Researcher: The target is a DUF4160 domain-containing protein from Cytophagaceae: MPKLLIYRAVWIFTIFGTDIFENRKHVHIGRKGTEQLCKVWLEPDVEMAKSGELSLSEQREVLQITVLYREELIQQWEQFLSGQKVEIIKIN

The starting nanobody, numbered sequentially along its chain, is: DVQLVESGGGLVQPGGSLRLSCAASGFTINSYVTGWFRQAPGKEREFIGAIGPGSDTAFYAISEKGRFTISRDNSKNTLYLQMNSLRPEDTAVYYCAKSGLKPGSSSPTEPYWGQGTLVTVSS

This is the structural model for those sequences.
């Protein structure tokens, strides 16, 4: 399933196929080797859906990144829903 | 009102083929992502694959290994699942589904699931 965004080679944002049958756009965020550490809603607002094993500091960090790139992540969702190729956004 | 009605299930021998149909009403099938899931006895529901609006290309769960093909006939508002090289492990209730997400809309609709059609693969 497509990777959407890679933040400083640390955080990886991903959509999975089953996600398209939920009623809210969201992303799974993880690290290399562990891609589903948490789940974050994109709509109506950015909100932690499942914090998983992330520390509170890590939760704040991923939420801040998600808020910053919310519109780009939503555009990638729209590309995915339309069957288009989704380009990875790399933030260094 | 949205309705999804699966048909075409039944008993088939290992190695056989079966084509499932999902007749949609209450929405235009080409306007949403639609797809197939299955649930074997005692197991969680498993994603098979889906096809997006305006797309002729479906995407599939890796576990299907190219044995299943999803197609859509917009004139009949119907989704299909062609299953080949069937195995006993494919025995399950097969569900058609409509995504609650619509491209270009920030307001989600409700996802819908059909009632399912049983496929039994046995000698």

Modeller: All structures and outcomes here come from computation, not from experiment.

Researcher: What does P103Y do in the binder's CDR3?

Modeller: It underperforms the starting sequence in silico. Pro103 rests against the target's Leu81, but the tyrosine variant cannot be placed reliably, so its contacts offer no explanation.

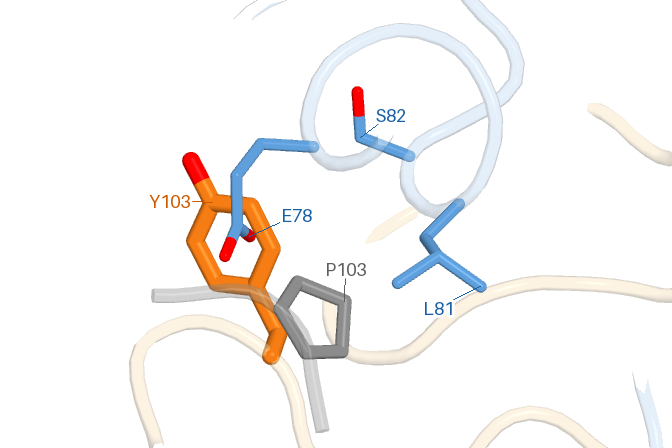
P103Y is shown near target Glu78, Leu81 and Ser82, with the old side chain gray, the new one orange and target residues blue. Only one of the repeated predictions is pictured each time, with dashes for its possible hydrogen bonds; some don't hold up in repeat predictions, and the text doesn't count them.

Researcher: What about A97G with S99K, also in CDR3?

Modeller: Predicted binding is reduced. Both original residues touch target Phe21, and Ser99 hydrogen-bonds to the backbone of target Ile20. The new arrangement is uncertain: glycine may remove useful packing, or a long, charged lysine may suit this nonpolar spot poorly.

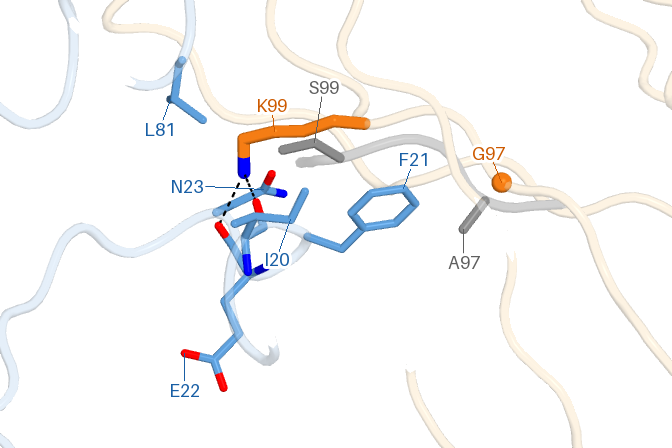
S99K and A97G appear with target Ile20, Phe21 and Glu22.

Researcher: And L101Y in the same loop?

Modeller: Predicted binding is essentially unchanged, so the parent sequence stays. Leu101 contacts target Ile20, Asn23, Arg24, Lys25, Trp77 and Leu81. Tyrosine keeps the packing against Lys25 and Leu81 and hydrogen-bonds to the Arg24 and Lys25 backbone. Binder Pro111 gains target Phe21, while binder Pro103 loses Leu81. The gains and losses may cancel.

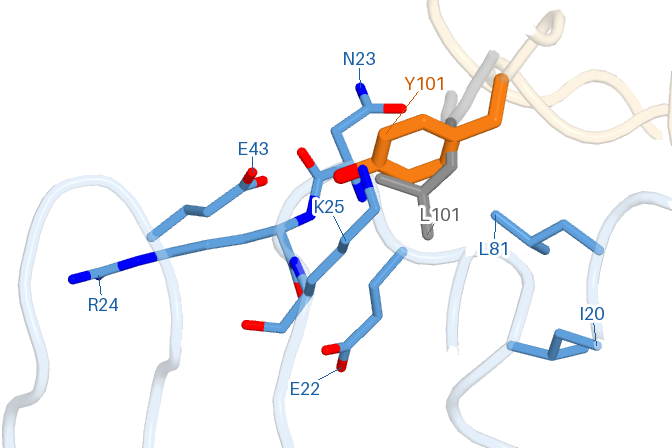
L101Y is shown among target Asn23, Arg24, Lys25 and Leu81.

Researcher: How does G100E fare next door?

Modeller: It is predicted to bind worse. Gly100 only grazes target Ile20 and Glu22. A glutamate might be repelled by Glu22 or strain the loop, though no dependable structure confirms either.

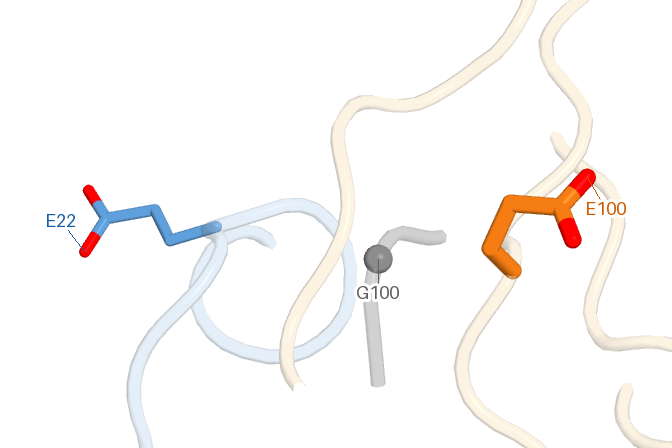
G100E appears beside target Glu22.

Researcher: Suppose CDR3 takes P103R and P111L together.

Modeller: The pair is expected to reduce affinity. Pro103 contacts target Leu81, and Pro111 lies at the fringe of target Phe21 and Asn23. Where the replacements sit is unclear, and neither can be blamed alone.

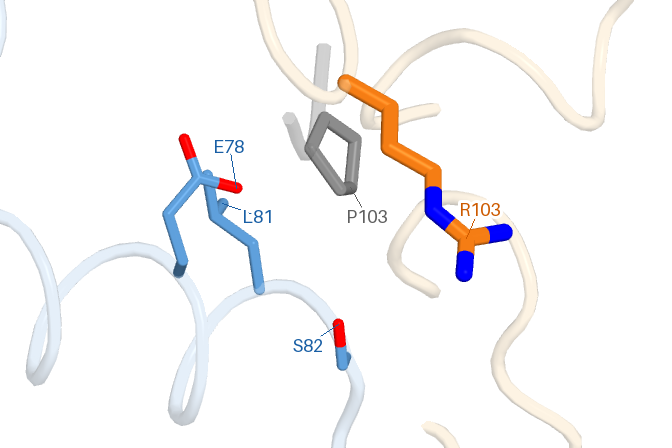
P103R is drawn with target Glu78, Leu81 and Ser82.

Researcher: What about G52M and P53I in CDR2, with S99T in CDR3?

Modeller: This variant outperforms the parent sequence in silico and replaces it. Gly52 and Pro53 hardly reach the target. Met52 now lies against target Leu81 and Gly83, while Ile53 contacts Leu81 and forms a backbone-to-backbone hydrogen bond with it. Thr99 preserves serine's interactions with target Ile20 and Phe21. Binder Phe59 gains target Gly17, and binder Leu101 loses Leu81. Better nonpolar coverage by CDR2 plausibly helps, although no change is isolated.

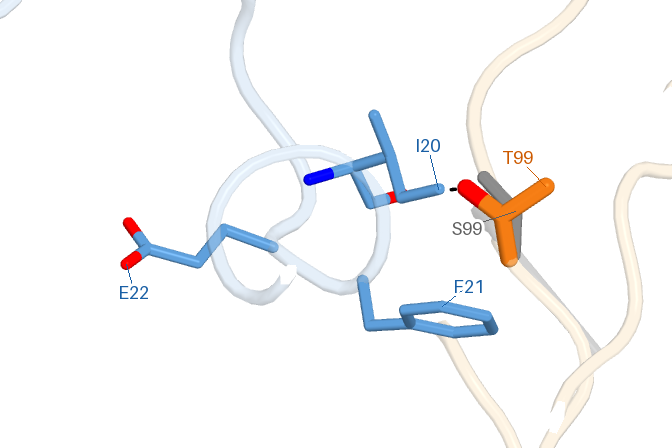
S99T is shown with target Ile20, Phe21 and Glu22.

Researcher: On that background, what do S55Y in CDR2 and G104A and P111G in CDR3 do?

Modeller: They are predicted to be damaging. Ser55 and Pro111 are peripheral, whereas the Gly104 backbone hydrogen-bonds to target Glu78. Alanine could disturb that geometry, but the variant's placement is too uncertain to tell.

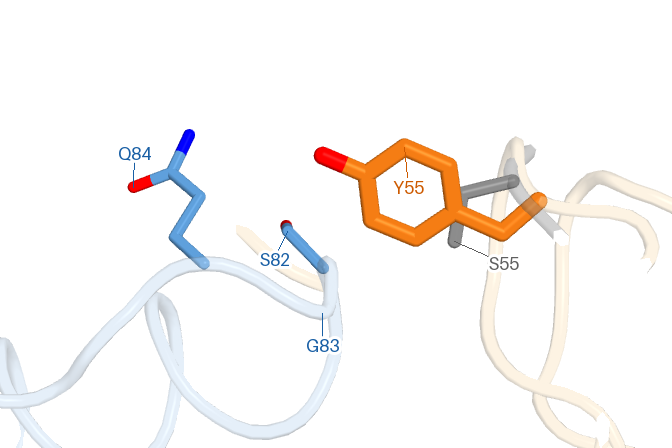
S55Y appears near target Ser82, Gly83 and Gln84.

Researcher: And G35R in CDR1?

Modeller: It is predicted to bind far worse. Gly35 just reaches target Phe21, which several binder side chains surround. No reliable complex emerges, but a bulky, charged arginine probably crowds the space that this ring occupies.

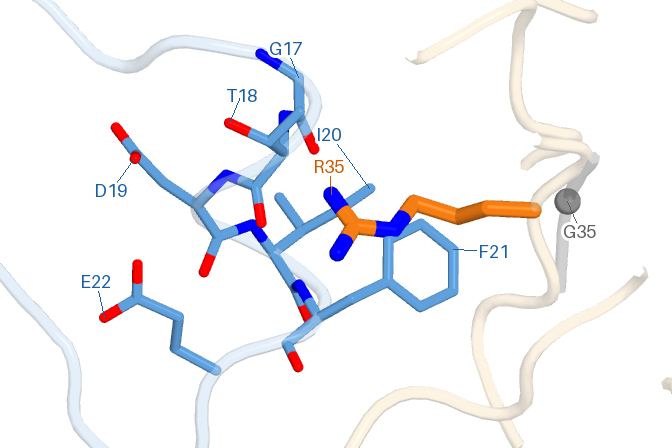
G35R is laid onto the parent sequence's pose, near target Thr18, Ile20 and Phe21.

Researcher: What happens with V33Y, I53W and K102S, one in each CDR?

Modeller: Predicted binding is reduced. Val33 contacts target Ile20 and Leu81, Ile53 also engages Leu81, and Lys102 makes little contact. The large aromatic rings may overfill this patch, though their positions are unresolved.

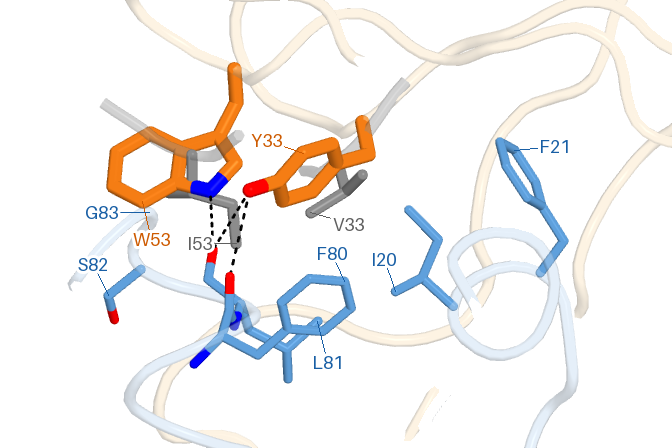
V33Y and I53W are shown with target Ile20, Phe80 and Leu81.

Researcher: What if V33Y comes with S106H in CDR3 instead?

Modeller: That also underperforms in silico, with no trustworthy structure. Ser106 only brushes target Glu43. The shared tyrosine suggests that the compact Val33 fits better, but V33Y is never assessed alone.

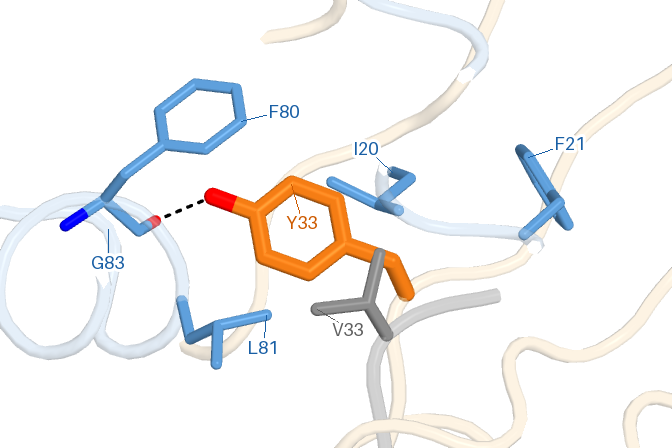
V33Y appears with target Ile20, Phe21 and Leu81.

Researcher: How about T34V in CDR1?

Modeller: It is predicted to be tolerated, without a gain, and is not carried forward. Threonine and valine are similar in shape, and both scarcely meet target Phe21. Elsewhere, binder Met52 picks up target Phe80, while binder Phe59 loses target Ile20.

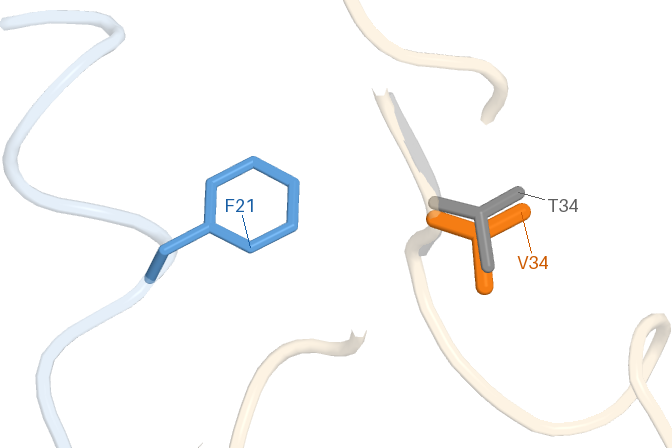
T34V is drawn beside target Phe21.

Researcher: What about the reversion I53P, with E110S in CDR3?

Modeller: These changes are expected to reduce affinity. Glu110 is marginal to target Asn23, but Ile53 bonds to target Leu81 through its backbone. Proline lacks an amide hydrogen and restricts the chain, so it might break that bond, although the new geometry is uncertain.

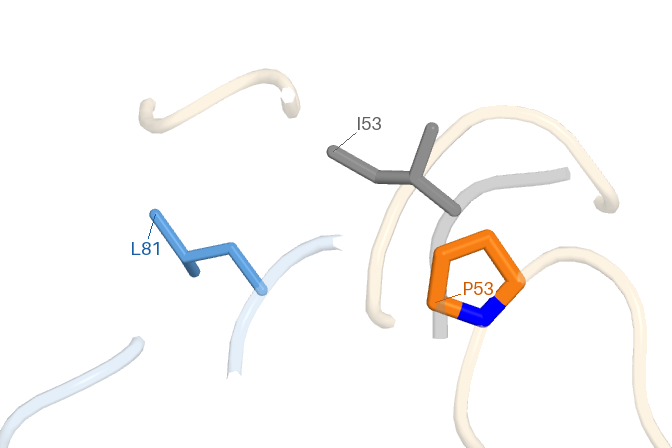
I53P is shown beside target Leu81.

Researcher: And T34I in CDR1 with A50F in CDR2?

Modeller: The variant is predicted to bind worse. Ala50 sits directly against target Phe21, which Thr34 only skims. Phenylalanine may compete for the target ring's space, an inference without a firm structure behind it.

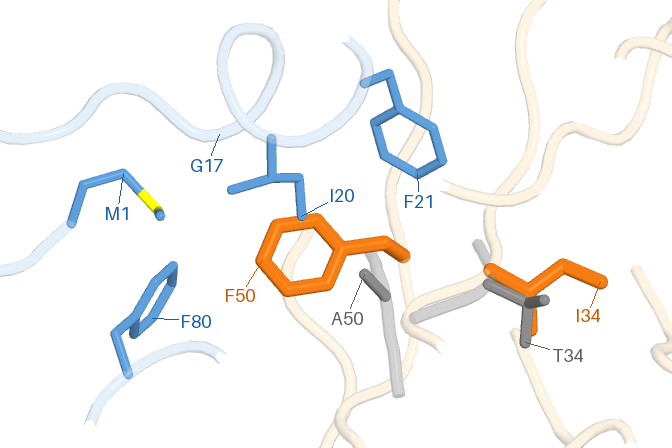
A50F and T34I appear with target Gly17, Ile20 and Phe21.

Researcher: What does M52E do alone in CDR2?

Modeller: It is predicted to be damaging. Met52 covers target Leu81 and Gly83. Glutamate cannot be positioned with confidence, but burying its charge on that uncharged surface would probably be costly.

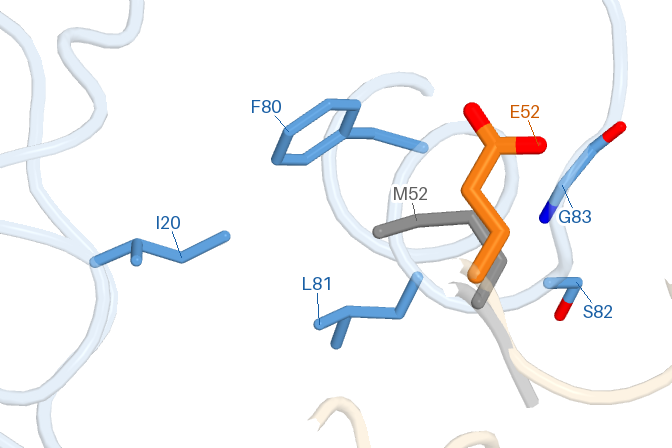
M52E is drawn with target Phe80, Leu81 and Gly83.

Researcher: And M52N combined with S55A and E110Y?

Modeller: Predicted binding is greatly reduced, and the binding geometry is unclear. Of the original residues, only Met52 makes substantial contact. A shorter, polar asparagine may forfeit its packing on target Leu81, consistent with M52E, though the other changes may contribute.

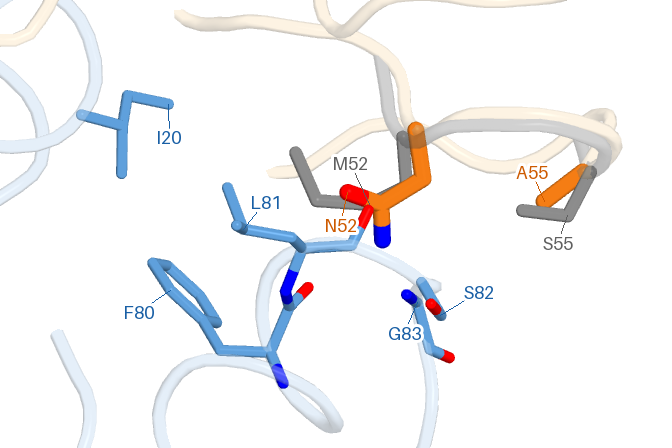
M52N and S55A are laid onto the parent sequence's pose, near target Leu81, Ser82 and Gly83.

Researcher: What about T34R, F59W and L101V, across the three CDRs?

Modeller: The variant underperforms by a wide margin in silico. Phe59 contacts target Met1, Gly17, Ile20 and Phe80, while Leu101 spans target Ile20, Asn23 to Lys25, and Trp77. Valine may be too short, or tryptophan and arginine too bulky. No credible pose separates these possibilities.

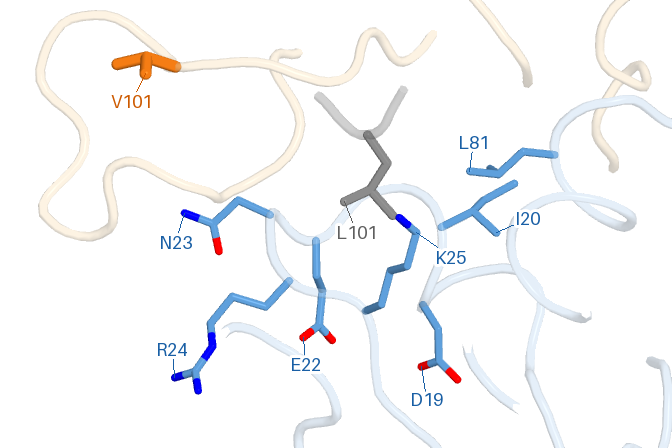
L101V is laid onto the parent sequence's pose, near target Ile20, Asn23, Arg24 and Lys25.

Researcher: How do P103L and P111R fare in CDR3?

Modeller: Together they are expected to enhance affinity, and both join the parent sequence. Leu103 lies against target Glu78 and Ser82, where proline contacted Leu81. Unlike the peripheral Pro111, Arg111 hydrogen-bonds to the backbone of target Phe21 and leans on Asn23. Binder Thr57 gains a bond to the backbone of target Gly83, and the backbones of binder Gly100 and Leu101 bond to Asn23.

In exchange, binder Val33 loses target Leu81, binder Phe47 loses target Gly17, and binder Thr99 loses its bond to target Ile20. Earlier variants replacing these prolines underperform, so the particular side chains probably matter more than simply loosening the loop.

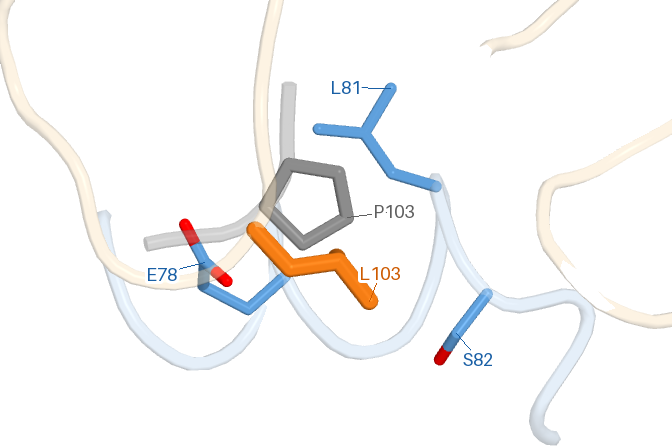
P103L appears with target Glu78, Leu81 and Ser82.

Researcher: What does L101Y do on this background?

Modeller: It is predicted to bind better and is kept. Leu101 here contacts target Asn23, Trp77 and Leu81. Tyrosine retains that packing, extends it to target Ile20, Arg24 and Lys25, and hydrogen-bonds to the backbone of Ile20, Asn23 and Arg24. Binder Ser105 gains a backbone bond to Lys25 and binder Pro108 meets Asn23, while binder Ala50 loses target Phe21. The same change is neutral in the starting sequence, so the intervening changes may position the loop to use both ring and hydroxyl.

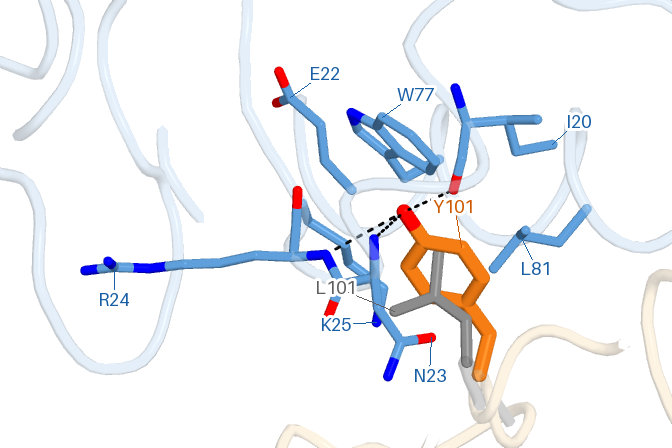
L101Y is shown among target Ile20, Asn23, Arg24, Lys25, Trp77 and Leu81.

Researcher: Which design is best overall?

Modeller: The one carrying G52M, P53I, S99T, L101Y, P103L and P111R. It is predicted to bind far better than the start, with moderate confidence in the modelled interface: DVQLVESGGGLVQPGGSLRLSCAASGFTINSYVTGWFRQAPGKEREFIGAIMIGSDTAFYAISEKGRFTISRDNSKNTLYLQMNSLRPEDTAVYYCAKTGYKLGSSSPTERYWGQGTLVTVSS

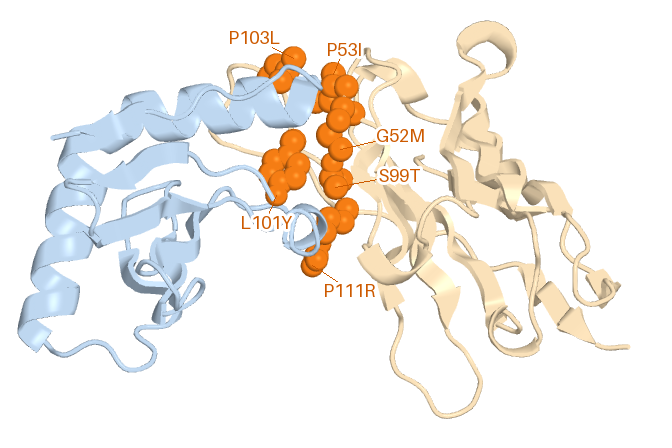
The whole final complex shows the target in pale blue and the binder in pale orange, with side chains that differ from the start as orange spheres.

Researcher: What does this target want from a binder?

Modeller: The predictions favor a largely nonpolar cradle for target Ile20 and Phe21, made of the binder's framework Phe37 and Phe47 and its compact Val33, Ala97 and Thr99. Around target Leu81, they favor hydrophobic side chains at binder positions 52, 53 and 103, with a backbone hydrogen bond from Ile53. Along target Ile20 to Lys25, they favor binder Tyr101 and Arg111, which both pack and bond to the backbone, though tyrosine's benefit depends on the surrounding sequence.

They most clearly disfavor arginine at binder position 35 and glutamate at 52. Combined changes argue more tentatively against large rings at 33 and 50, lysine at 99, asparagine at 52 and a return to proline at 53.